Client: The target is Altered inheritance of mitochondria protein 41, from Malassezia.

Target sequence: MALRVTLSVPRVRASTSLVFQQVRLNSNRAPSGPNPHDAPTLEAVKQQWKKARFAKDADTATVLGGILTDLQYAQKTKAQANQKPPSVIKMIQKGIKKRTDAARAFRNAKPEPRPDLAEKEERQIELLRSFLPKEE

Starting binder sequence: SEKERRKREGIERFKRLIEESYNDMERFLREKGISEELIREILEEFKKELEELLNIYKKSDDEFSDDELRDHLKDEFNMTYNKYVQ

Backbone model:
Amino acid sequence: MALRVTLSVPRVRASTSLVFQQVRLNSNRAPSGPNPHDAPTLEAVKQQWKKARFAKDADTATVLGGILTDLQYAQKTKAQANQKPPSVIKMIQKGIKKRTDAARAFRNAKPEPRPDLAEKEERQIELLRSFLPKEE
Amino acid sequence: SEKERRKREGIERFKRLIEESYNDMERFLREKGISEELIREILEEFKKELEELLNIYKKSDDEFSDDELRDHLKDEFNMTYNKYVQ
């Protein structure tokens, strides 16, 4: 005898009606955007992103557009938490690390290695490194 | 030459599309009830980005359809708009 009793607890959606329909200013409205020490790097990324779009270089445009999009999301998150603005240089470094880890995973992939995908990641690492300051 | 004429015509079309995008940004910001002071700051930033985009297009050897140009403007629009709204 297989009797199943499915208990469905009715969920009353608590509509806390905050009559708050005013236009909300984006909390990312802080006068300073990203970290000011990063301003030349941010401008270089933006400019190359625009150039890549007009050169129809989809790979470059996707990589740099992703950095800029991730930066915007980090700015909104940190502003809401009253944290200091994110660094585009740190976002680029995180992008490099992610791609380094991905390239390693592709080279070690099972059932067979994917060096073609690893090389794509490594080319994107070189692109991203080009925006970082040189060693002192 | 015919290629040079098409490019000049493309530049003039892009300038008109740019003006439309700028006016759309102003309208959308006003509809959100954003203060005039902040709207001015956002539009100044957007204008700078649009001028850079136009200069890059002018130096490009490629031809672009109106739809392609609108897509580029949409990317620029969203990059600025999402920074302050959303």

Consultant: All structures and binding outcomes here are computed predictions, not measurements.

Client: What does Met79Leu, in the binder's third helix, do?

Consultant: It is predicted to weaken binding. Methionine rests against the target's Trp49 and Leu68. Leucine keeps Trp49 but lies against Gln72 instead of Leu68, and the binder shifts. The shorter, branched side chain may lack the necessary reach.

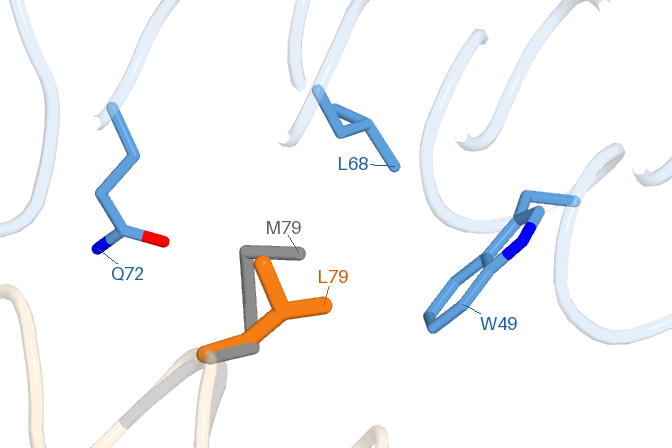
Met79Leu, with the old side chain gray, the new one orange, and target Trp49, Leu68 and Gln72 blue. Only one of the repeated predictions is pictured each time, with dashes for its possible hydrogen bonds; the text follows the consensus of the predictions, so the two can differ.

Client: And Leu53Met, in the second helix?

Consultant: The modelled interaction gets weaker. Both side chains touch target Lys50 and Phe54, but the binder moves, and its Glu49 and Glu52 lose their packing against Lys50. Leucine's shape may seat this helix better.

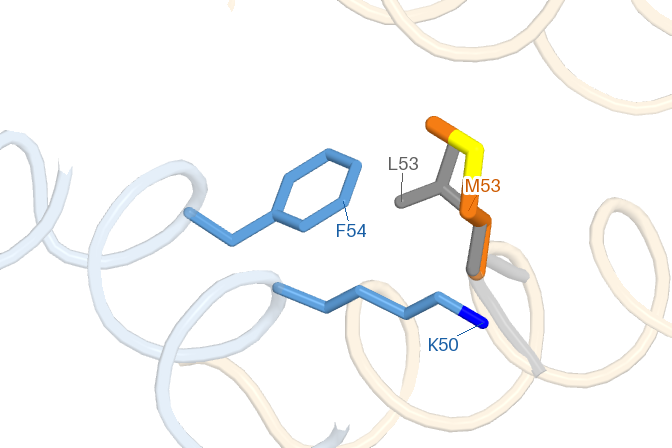
Leu53Met beside target Lys50 and Phe54.

Client: What about Glu45Met, earlier in that helix?

Consultant: The design is far less likely to bind, by the model, and cannot be placed reliably on the target. Glu45 only grazes target Lys46. Its negative charge may matter, but so slight a contact does not explain so large a loss.

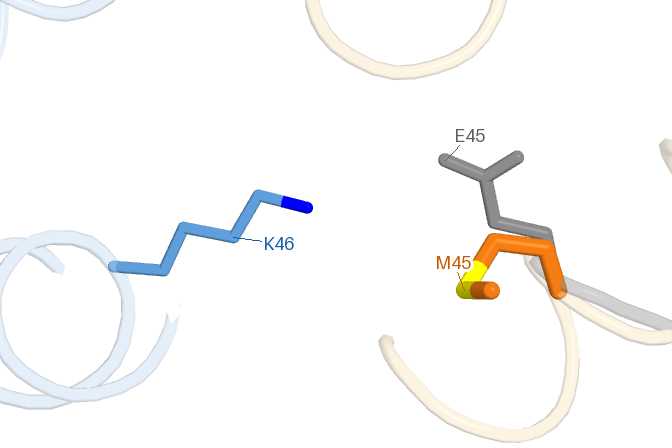
Glu45Met overlaid on the earlier design's pose, near target Lys46.

Client: How does Glu52Gln, also in the second helix, fare?

Consultant: It is predicted to strengthen binding, and this design becomes the incumbent, the base for subsequent changes. Glutamate forms a salt bridge with target Lys50 but sits near the negative Glu43. Neutral glutamine still lies against Lys50 and hydrogen-bonds to it, probably keeping a useful contact while easing repulsion.

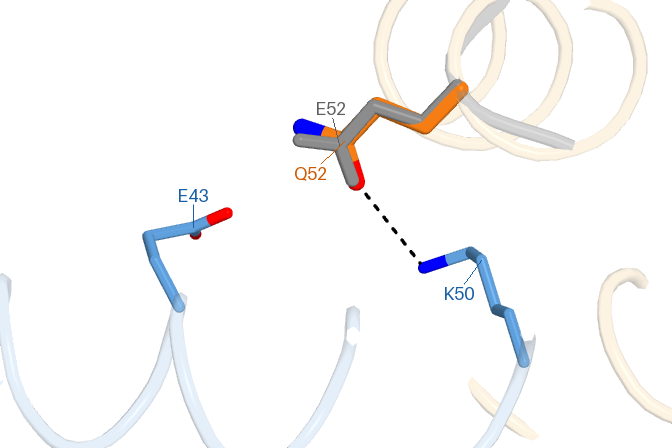
Glu52Gln with target Glu43 and Lys50.

Client: The next step is Glu76Ala, in the third helix.

Consultant: That is predicted to destabilize the complex severely. Glu76 makes salt bridges to target Lys50 and Arg53. Alanine has neither the charge nor the length for these, which likely explains why no dependable binding arrangement emerges.

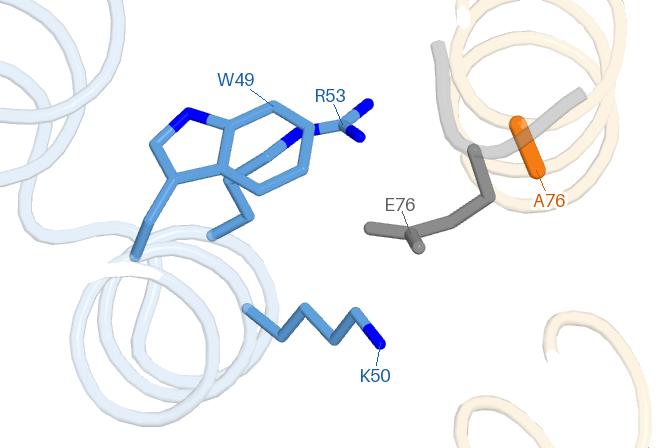
Glu76Ala with target Trp49, Lys50 and Arg53.

Client: What happens with Asp71Lys, a charge reversal in the same helix?

Consultant: Predicted binding is about the same, so the incumbent stays. Neither residue holds a steady contact with the target, which may be why either charge is tolerated.

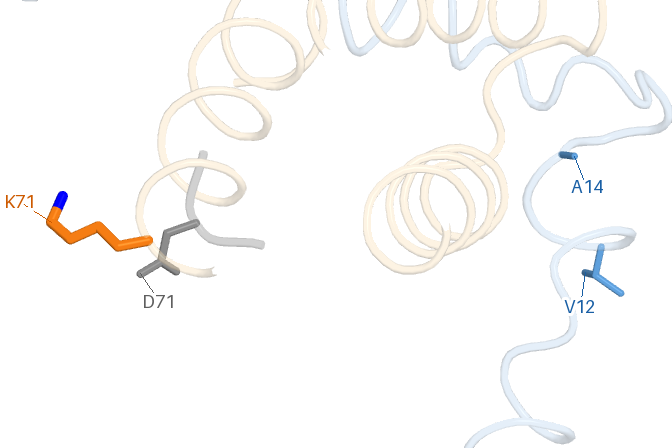
Asp71Lys with target Val12 and Ala14.

Client: And Asp62Asn, in the loop between the second and third helices?

Consultant: The modelled interaction gets stronger, and the change is carried forward. Aspartate merely brushes target Phe54, whereas asparagine hydrogen-bonds to its backbone, plausibly because the amide can donate a hydrogen. As the binder resettles, its Ser60 also bonds to that backbone, and its Gln52 to target Glu43.

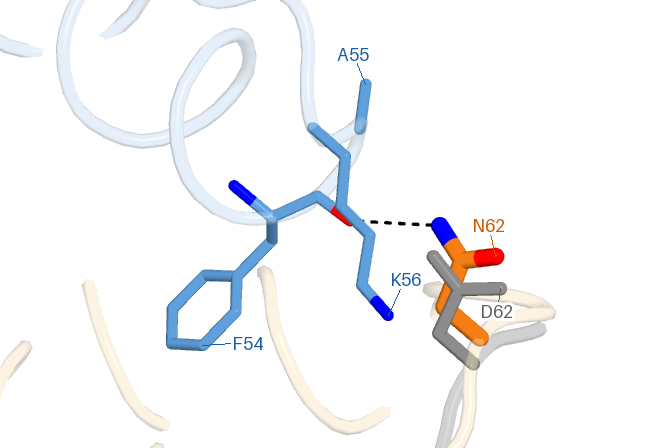
Asp62Asn beside target Phe54, Ala55 and Lys56.

Client: Back in the second helix, what does Glu49Ile do?

Consultant: Binding becomes far less likely, by the model. Although near target Glu43, Glu49 forms salt bridges with Lys46 and Lys50. With isoleucine, the binder has no trustworthy placement, suggesting that a hydrophobic side chain is a poor partner for these lysines.

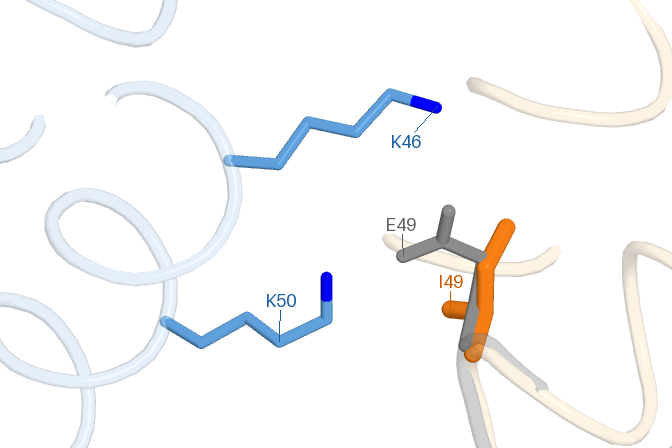
Glu49Ile overlaid on the earlier design's pose, with target Lys46 and Lys50.

Client: What about Lys83Leu, late in the third helix?

Consultant: It is predicted to stabilize the complex and joins the incumbent. Leucine keeps lysine's contact with target Gln72 while removing a positive charge near target Lys46. The binder shifts, losing some hydrogen bonds, including that from its Gln52 to Glu43, but gaining salt bridges from its Glu45 to Lys46 and its Lys48 to Glu43. Relief of repulsion is a plausible cause.

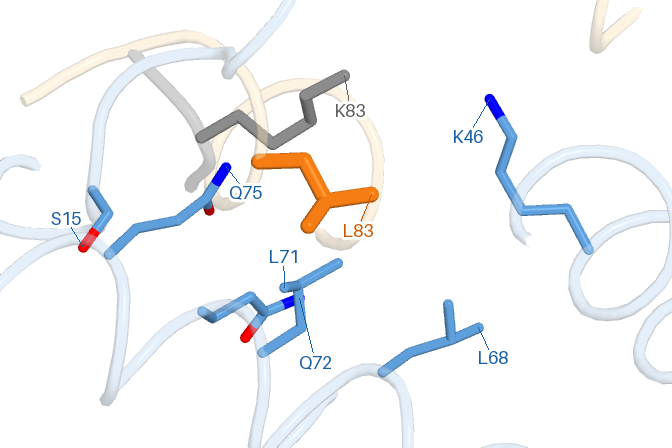
Lys83Leu with target residues including Lys46, Leu68, Gln72 and Gln75.

Client: How about Gln86Asn, at the binder's C-terminus?

Consultant: The modelled interaction holds roughly level, so glutamine stays. Asparagine sits more closely against target Ala79, while binder Leu83 gains a backbone hydrogen bond with target Gln75 and binder Tyr84 meets target Pro34. These extra contacts bring no evident benefit.

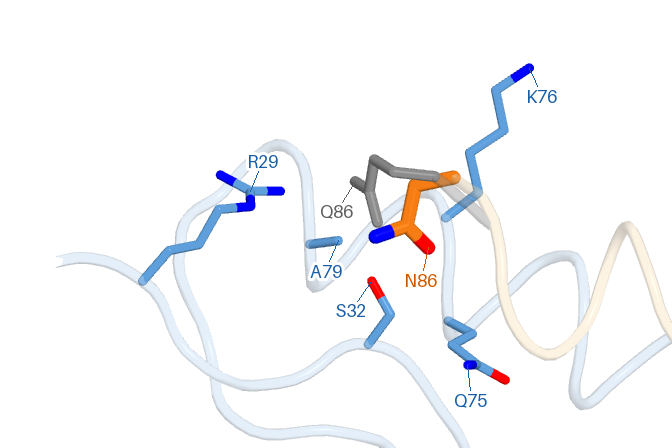
Gln86Asn with target residues including Gln75, Lys76 and Ala79.

Client: And Lys48Gln, in the second helix?

Consultant: The design is about as likely to bind, by the model, and the incumbent stands. Lysine pairs with target Glu43 but is also near target Lys46, while glutamine makes no lasting contact. Losing an attraction and a repulsion together may cancel out.

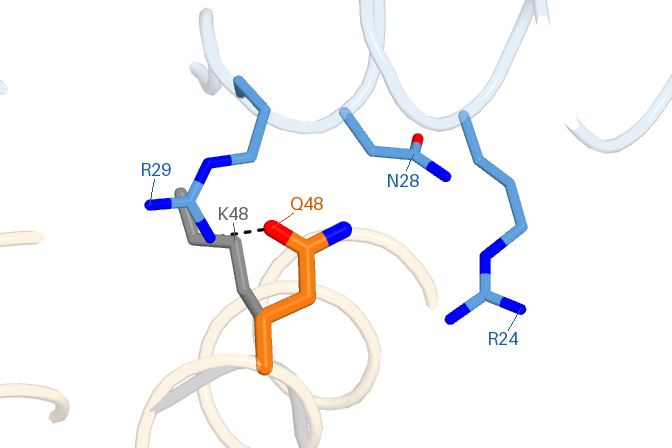
Lys48Gln with target Arg24, Asn28 and Arg29.

Client: What comes of Phe64Trp, in the loop before the third helix?

Consultant: This step is predicted to weaken binding. Either ring lies against target Phe54 and Lys56, but with tryptophan, hydrogen bonds from binder Ser60 to the Phe54 backbone and from binder His72 to target Arg53 disappear. The larger ring may nudge its neighbours out of position.

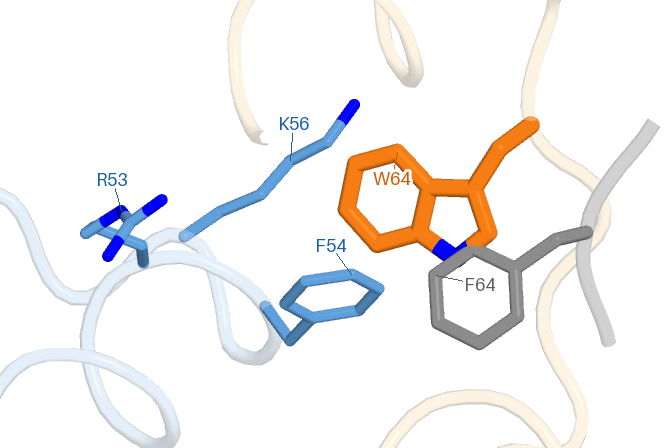
Phe64Trp beside target Arg53, Phe54 and Lys56.

Client: What does Glu76His do in the third helix?

Consultant: The modelled interaction gets much weaker. Histidine touches target Trp49 and Lys50, but the salt bridges to Lys50 and Arg53 are gone, as is binder Leu69's contact with target Phe54. Together with the alanine result, this suggests the position needs negative charge, which bulk cannot replace.

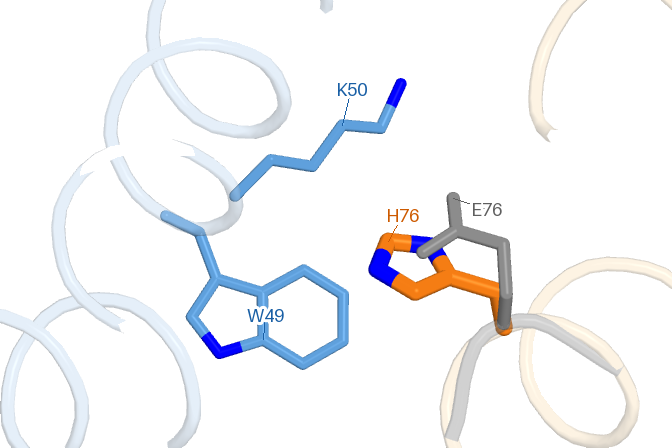
Glu76His with target Trp49 and Lys50.

Client: And Val85Leu, in the binder's tail?

Consultant: Predicted binding is essentially unchanged, and valine stays. Neither side chain engages the target consistently, so the extra carbon probably has little to act on.

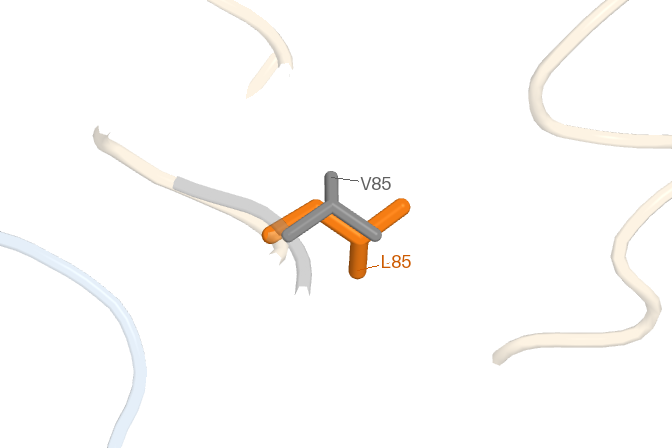
Val85Leu, with no target residue near enough to draw.

Client: How does Glu63Phe, in the loop after the second helix, turn out?

Consultant: It leaves the modelled interaction about where it is, so it is not kept. Both residues only skim target Lys56, apparently too loosely for charge or an aromatic ring to matter.

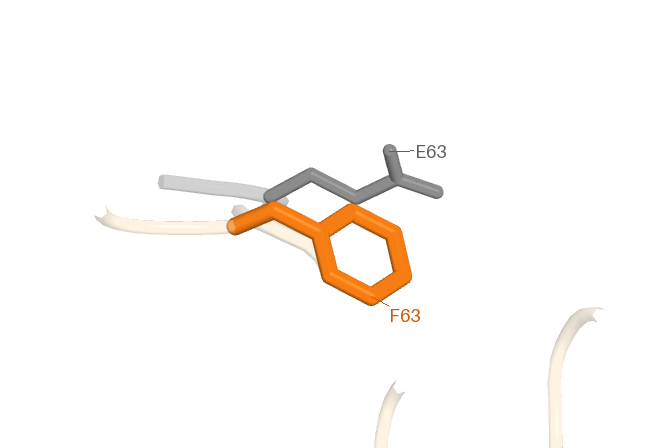
Glu63Phe, with no target residue within drawing range.

Client: What about Glu49Asn, in the second helix?

Consultant: It is predicted to destabilize the complex. Asparagine makes only glancing contact with target Lys46 and Lys50, where glutamate forms salt bridges. The loss is milder than with isoleucine, though from a different incumbent, and both results point to a need for negative charge here.

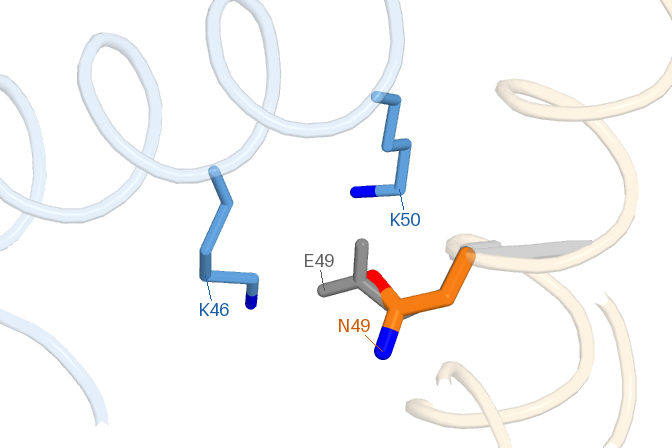
Glu49Asn with target Lys46 and Lys50.

Client: Which design is best overall?

Consultant: The one carrying Glu52Gln + Asp62Asn + Lys83Leu, which by the model is far more likely to bind than the starting binder.

Final sequence: SEKERRKREGIERFKRLIEESYNDMERFLREKGISEELIREILEEFKKELEQLLNIYKKSDNEFSDDELRDHLKDEFNMTYNLYVQ

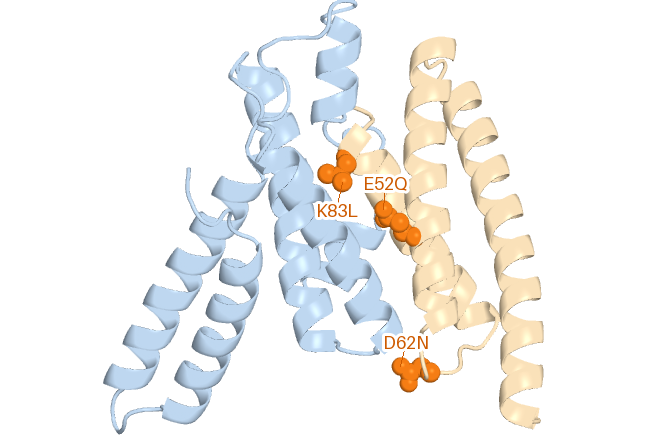
The whole final complex, with the target pale blue, the binder pale orange and the side chains that differ from the start as orange spheres.

Client: So what does this target want from a binder?

Consultant: The predictions favor acidic side chains facing its basic patch: binder Glu49 against Lys46 and Lys50, and binder Glu76 against Lys50 and Arg53. Binder Glu45, which ends up paired with Lys46, also appears important. Where a charge sits near a like charge, a neutral residue can do better, as with glutamine at binder position 52 and leucine at 83, but Glu49 shows that salt bridges can outweigh that repulsion.

Target Phe54 anchors the nonpolar contacts, surrounded by binder Phe14, Leu53, Ile56, Tyr57, Phe64, Leu69 and His72, while the binder's polar Ser60 and Asn62 hydrogen-bond to its backbone. The long, flexible binder Met79 spans target Trp49 and Leu68.

The predictions argue against removing the acids at binder positions 45, 49 and 76, and against reshaping Leu53, Phe64 or Met79, where even conservative changes weaken modelled binding. The changes tried at 48, 63, 71, 85 and 86 make little predicted difference.